The target is FAD assembly factor SdhE from Alphaproteobacteria.

Target sequence: MNQSLGLTEYYQRFISLHCKLVHNHEFKMDDFRKRLLYKASHRGMKEADRLIGDFALARIGTLSESQLTSFDLLLDESDNDLLKWIMEREEIPGWVDSNLITEIINFNNEQ

Starting minibinder sequence: PNMDEVPGMPPGERRAYYERQPRLMARWKRLAPQFLALWGRIMAAGSATPAQRAEIKRLFEMLEATYEQLMQ

Structure prediction before any mutation:
Amino acid sequence: MNQSLGLTEYYQRFISLHCKLVHNHEFKMDDFRKRLLYKASHRGMKEADRLIGDFALARIGTLSESQLTSFDLLLDESDNDLLKWIMEREEIPGWVDSNLITEIINFNNEQ
Amino acid sequence: PNMDEVPGMPPGERRAYYERQPRLMARWKRLAPQFLALWGRIMAAGSATPAQRAEIKRLFEMLEATYEQLMQ
């Protein structure tokens, strides 16, 4: 077996994986933002659509990846729980990103 | 799972995914420069020692495994 062909093959395979990783990551993140905006704006309760949807419309493009994952998990919560935390300032469970809730509250107070 | 499938995934599974993916990306970012630096040294020398050949293979296998985990 020609050893120089084996080394070149490892390099070529690495370059291929690297290019796929970079492309897939960027594409997936843009698509993720679009899906989260849709989810935030189609809650079912008009008040939740407005408070959470308006926040997403303004901020989805600037949220960090860490904030986006926190937002995704937050959007799994019921509209009633979300409204209690945002509007009634009820105690936020420890597993909920309280900083993100605060950003949503601040956003809606500044409107 | 890819990002297209993530919204349909159960919350506990999604949290695990969100915790795992940054760790795997950090591993890639740590290993890839090592692979490229070694490759560069081999190319500059015009040949690879047996130890360098083994190390290129090891680094690639770790990178490939990391990639496969990222794509799960």

Nothing here is measured in the lab: every structure and every effect is a computational prediction.

## Mutant 1

With A32F+I42T+F60L, predicted affinity decreases, so the starting design remains the parent sequence. In the parent, binder Ala32 rests against target Phe14, binder Ile42 grazes target Leu7, and binder Phe60 covers target Tyr10, Arg13, Phe14 and Leu17. The mutant cannot be placed reliably on the target, so disruption of this largely hydrophobic patch is only a guess.

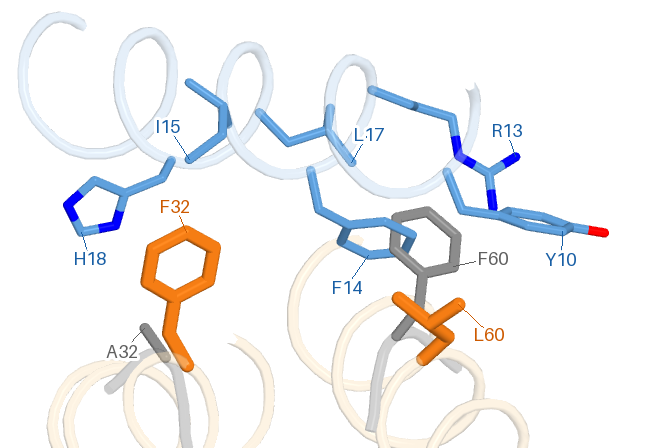
F60L and A32F (old side chains gray, new ones orange) with target residues including Tyr10, Phe14 and Leu17 (blue). In every panel, a dashed line is a polar contact in that particular model; the discussion ignores those that don't recur across predictions.

## Mutant 2

Y18W+W28Y+F60L is predicted to bind worse and is dropped. Binder Trp18 keeps target Phe32 but loses the tyrosine's hydrogen bond to target Asp72 and its contacts with Thr69 and Leu73. The binder's smaller Tyr28 and Leu60 both lose target Leu17. New salt bridges elsewhere apparently do not make up for these losses.

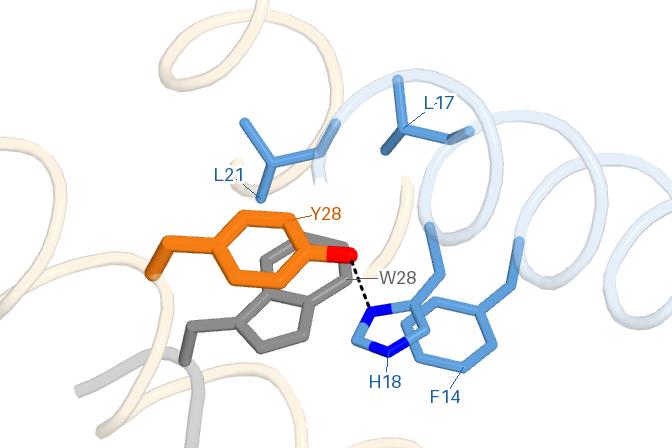
W28Y beside target Phe14, Leu17, His18 and Leu21.

## Mutant 3

R15N+A48L+R53I lowers predicted affinity, and the parent sequence stays. In the parent, binder Arg15 lies against target Leu73, while binder Arg53 touches target Leu7 and hydrogen-bonds to the backbone of target Gln3. Shorter side chains might lose these contacts, but the modelled complex is too uncertain to tell.

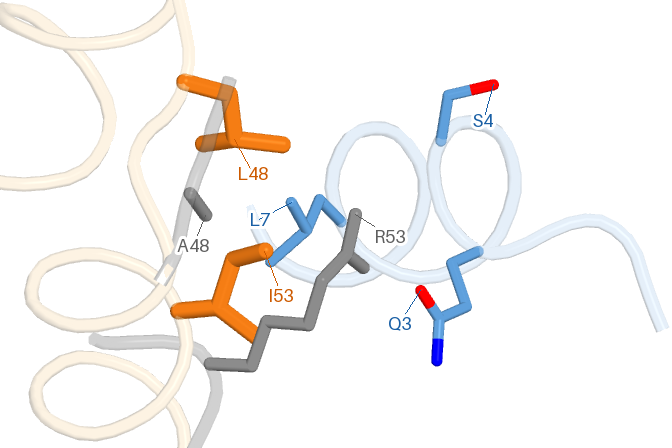
R53I and A48L, overlaid on the parent's pose, near target Gln3, Ser4 and Leu7.

## Mutant 4

P22N+F60Y+A65E is predicted to bind better and becomes the parent sequence. Binder Tyr60 keeps an aromatic ring against target Tyr10, Arg13, Phe14 and Leu17, adding a hydroxyl that could suit a partly exposed site. Binder positions 22 and 65 make no consistent target contact before or after. The contacts do not explain the gain or single out a replacement.

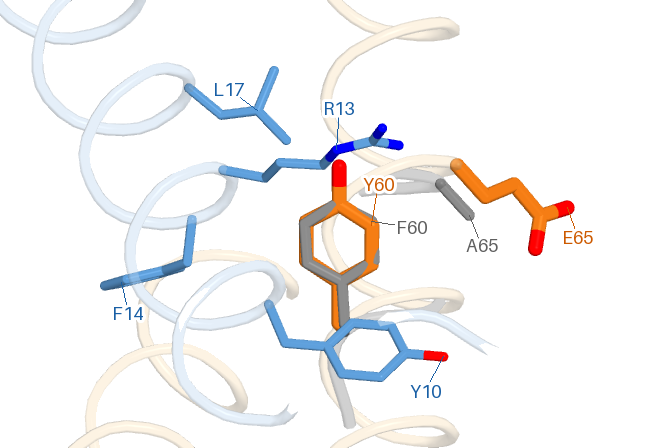
F60Y and A65E with target Tyr10, Arg13, Phe14 and Leu17.

## Mutant 5

For N2I+R14I+R53Y, predicted affinity decreases, and the mutant is set aside. Binder Ile14 cannot form the arginine's salt bridges to target Asp72 and Asp76. The binder shifts, its Arg15 takes over those bridges, and its Met3 leaves target Lys28, Phe32 and Arg35. This suggests that Arg14 helps position the binder, though its Tyr53, now reaching target Tyr10, may also contribute to the shift.

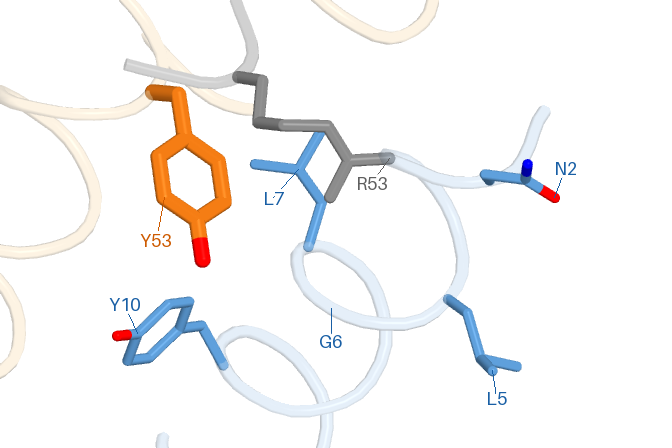
R53Y near target Leu5, Leu7 and Tyr10.

## Mutant 6

P11L+W39F+A48N leaves predicted affinity about the same and is not kept. Binder Phe39 holds target Leu7 and Tyr11 but loses the tryptophan's contact with target Thr8. Binder Leu11 and Asn48 settle against target Leu73 and Leu7, respectively, perhaps compensating for the smaller ring.

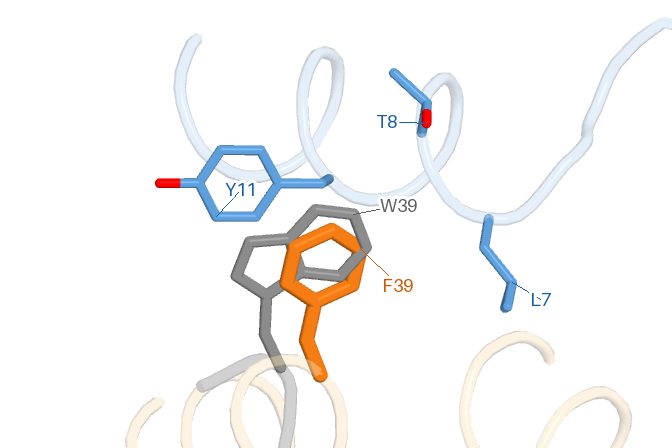
W39F beside target Leu7, Thr8 and Tyr11.

## Mutant 7

N2H+R15L+A32Y is predicted to bind about as well as the parent sequence, which stays. Binder Leu15 touches target Leu73 as the arginine does, suggesting that this contact needs no charge. Binder Tyr32 keeps the alanine's contact with target Phe14, so bulk there seems an unlikely sole explanation for mutant 1.

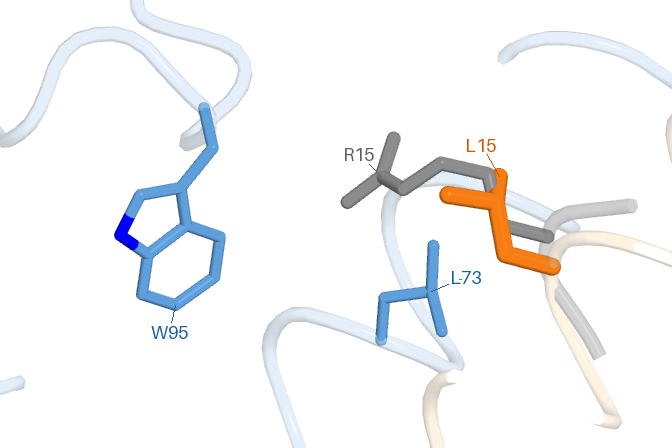
R15L near target Leu73 and Trp95.

## Mutant 8

With P7M+P33S+M71Q, predicted affinity increases greatly, giving a new parent sequence. Where binder Pro7 touches only target Arg35, the longer, flexible Met7 also reaches the hydrophobic target residues Phe32 and Leu36. Binder Pro1 gains a backbone hydrogen bond to target Lys28. Binder Gln71 gives up target Leu21, and binder Ser33 stays out of contact. Wider packing and the removal of prolines from helices are both plausible causes, but neither is isolated.

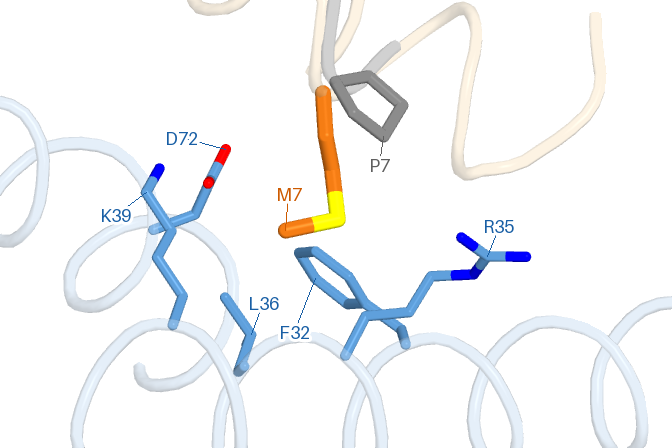
P7M among target Phe32, Arg35 and Leu36.

## Mutant 9

M25F+K57F+L63M makes little difference to predicted affinity, so the parent sequence stands. Binder Phe25 keeps target Leu21 and adds His25, while binder Phe57 and Met63 retain target Tyr10 and Phe14, respectively. These positions seem to accept more than one side chain with enough nonpolar surface.

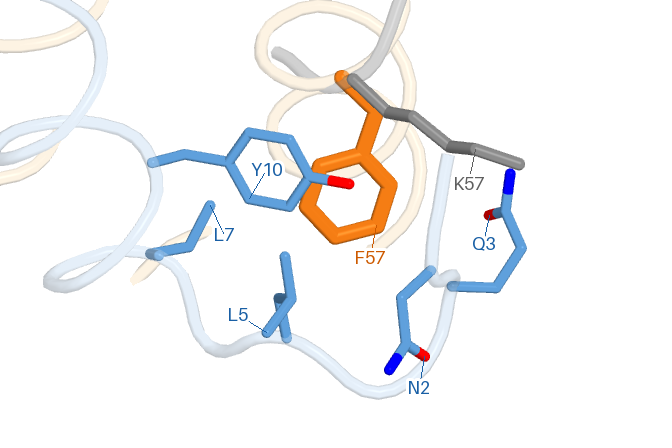
K57F near target Gln3, Leu7 and Tyr10.

## Mutant 10

M3F+L36M+Q71N is predicted to bind worse and is discarded. Binder Phe3 loses the methionine's contact with target Lys28, and binder Pro1 loses its hydrogen bond to that residue. Binder Met7 also leaves target Arg35 and Leu36. The rigid ring may unsettle the binder's first helix, outweighing the contact that binder Met36 adds with target Tyr11.

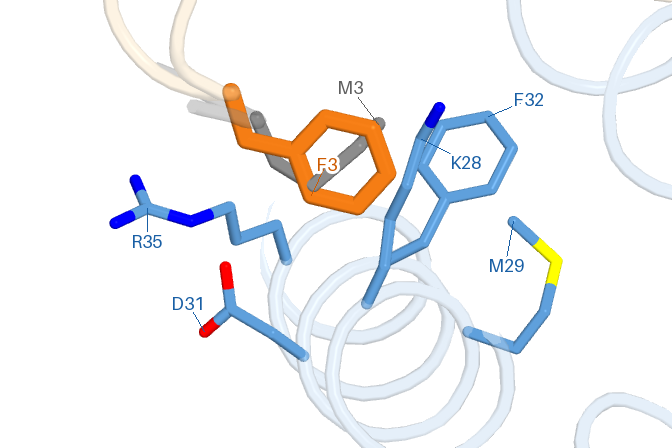
M3F beside target Lys28, Asp31, Phe32 and Arg35.

## Mutant 11

M7E+Y18W+L36E decreases predicted affinity, leaving the parent sequence in place. Binder Glu7 trades hydrophobic packing for a salt bridge to target Arg35, and binder Glu36 remains against target Phe14. As in mutant 2, binder Trp18 loses the hydrogen bond to target Asp72 and the contact with target Leu73, making it a likely contributor.

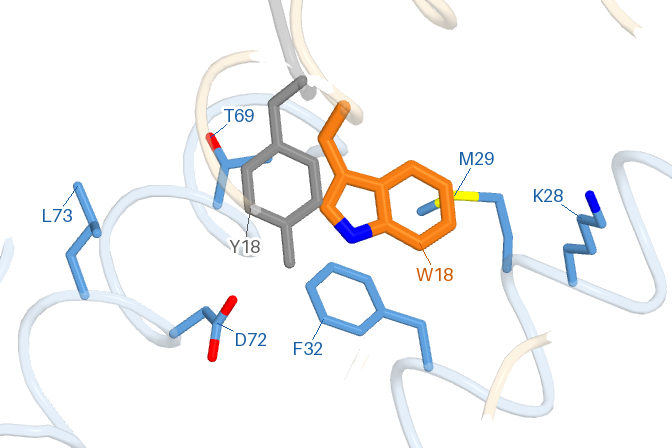
Y18W with target Met29, Phe32, Thr69 and Asp72.

## Mutant 12

With W39L+R53L+K57F, predicted affinity is essentially unchanged, and nothing is carried forward. Binder Leu39 still meets target Leu7 and Tyr11, binder Leu53 keeps target Leu7 and adds Gln3, and binder Phe57 stays on target Tyr10. Nonpolar contact appears sufficient here, without the tryptophan or either positive charge.

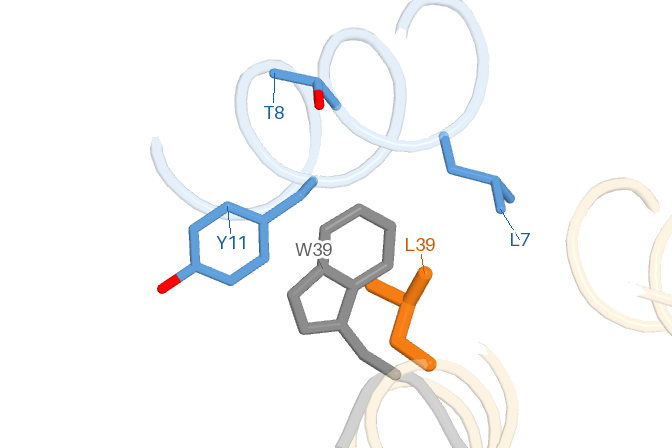
W39L beside target Leu7, Thr8 and Tyr11.

## Mutant 13

N2S+L36E+P50E is predicted to bind much like the parent sequence and is not adopted. Binder positions 2 and 50 remain off the interface. Binder Glu36 touches target Phe14 as the leucine does, perhaps through its methylene groups. This tolerance argues against L36E alone explaining mutant 11.

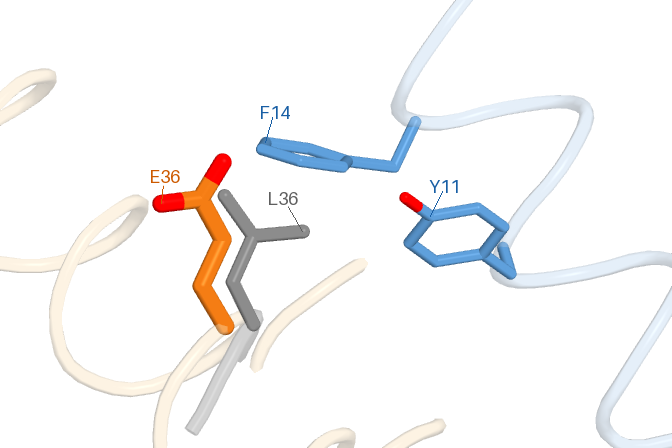
L36E near target Tyr11 and Phe14.

## Mutant 14

After A32Q+S33P+L38A, predicted affinity holds roughly steady, and the parent sequence is retained. Binder Gln32 keeps target Phe14, while the other replacements have no lasting target contact. Restoring binder Pro33 has no evident cost here, so its removal probably does not account for the gain in mutant 8.

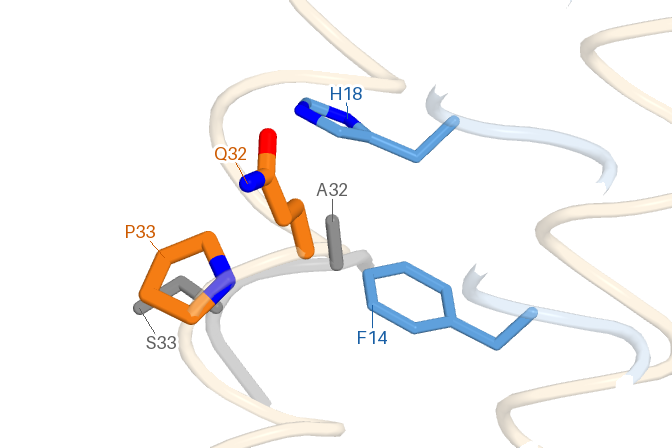
A32Q and S33P with target Phe14 and His18.

## Mutant 15

R14I+Y17W+Y18F is predicted to bind far worse and is rejected. Binder Ile14 loses the salt bridges to target Asp72 and Asp76. Binder Phe18, lacking the hydroxyl that bonds to Asp72, keeps only target Phe32. The binder shifts, with its Trp17 lying against target Lys28. Removing both polar partners of this acidic patch plausibly explains the large drop, though their shares cannot be separated.

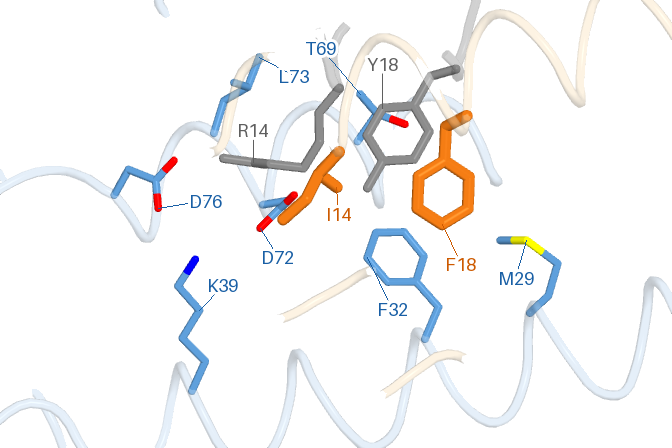
Y18F and R14I near target Phe32, Asp72 and Asp76.

## Mutant 16

M7E+W28Y+S33A has no clear effect on predicted affinity, and the parent sequence stays. Binder Glu7 again swaps packing for a salt bridge to target Arg35. Binder Tyr28 loses target Phe14 and Leu17 but hydrogen-bonds to target His18. Polar gains may balance the lost packing, and tolerance of M7E points further to Y18W in mutant 11.

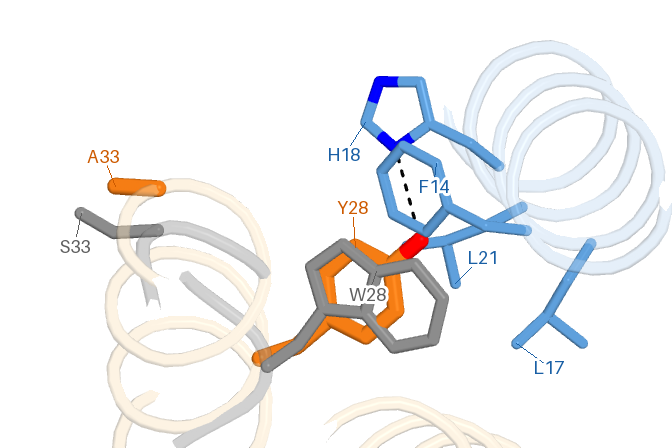
W28Y and S33A with target Phe14, Leu17, His18 and Leu21.

## Mutant 17

With D4E+W28Y+A48Q, predicted affinity increases, and the mutant becomes the parent sequence. Binder Glu4 preserves the aspartate's salt bridge to target Arg35, and binder Tyr28 again bonds to target His18. Binder Gln48 rests on target Leu7, which the alanine only grazes. Because W28Y also appears in mutants with lower or unchanged predicted affinity, the gain may depend on the other replacements or on the combination.

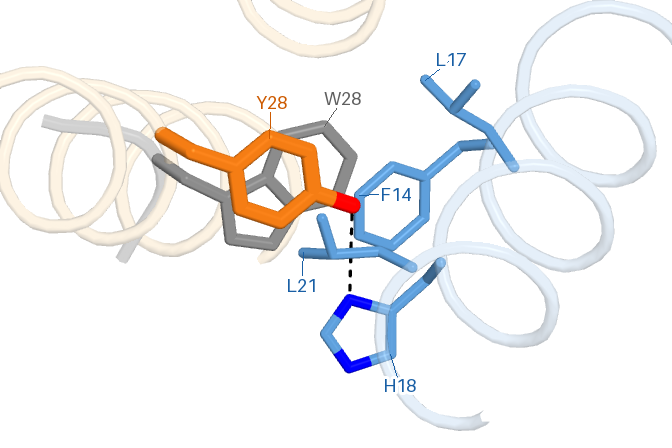
W28Y against target Phe14, Leu17, His18 and Leu21.

## What the predictions favor

Mutant 17 is the best design overall and is predicted to bind far better than the start. It carries D4E+P7M+P22N+W28Y+P33S+A48Q+F60Y+A65E+M71Q.

Final sequence: PNMEEVMGMPPGERRAYYERQNRLMARYKRLASQFLALWGRIMAAGSQTPAQRAEIKRLYEMLEETYEQLQQ

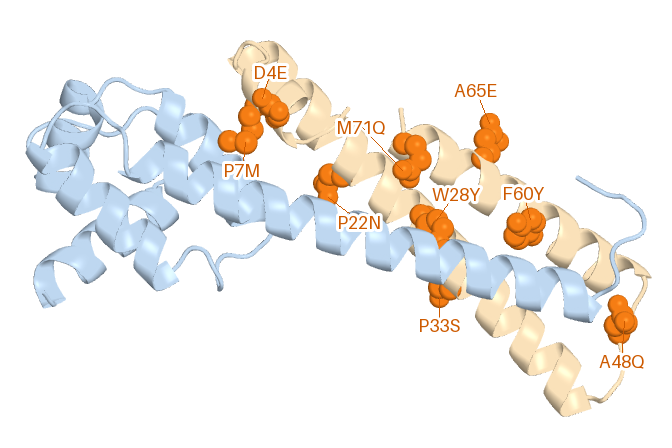
The final complex, with the target pale blue, the binder pale orange and side chains that differ from the start as orange spheres.

The predictions most clearly favor polar partners for target Asp72 and Asp76: binder Arg14 bridges both, and binder Tyr18 hydrogen-bonds to Asp72 while its ring meets target Phe32. Around target Lys28, Phe32 and Arg35, they favor a flexible methionine at binder position 3, an acidic residue at 4 and a long side chain at 7, where methionine is carried forward and glutamate is tolerated.

Along the target helix from Leu7 to Leu21, they favor broad hydrophobic cover, supplied by binder Phe35, Trp39, Ile56, Tyr60 and Tyr67, although positions 35, 56 and 67 are never varied. Binder position 28 accepts tryptophan or tyrosine, both able to hydrogen-bond to target His18. Binder position 39 accepts smaller hydrophobic residues, and 32 and 36 tolerate polar ones.

In the binder, the predictions disfavor isoleucine at 14, tryptophan or phenylalanine at 18, phenylalanine at 3 and leucine at 60. Each of these preferences is inferred from mutants carrying several replacements.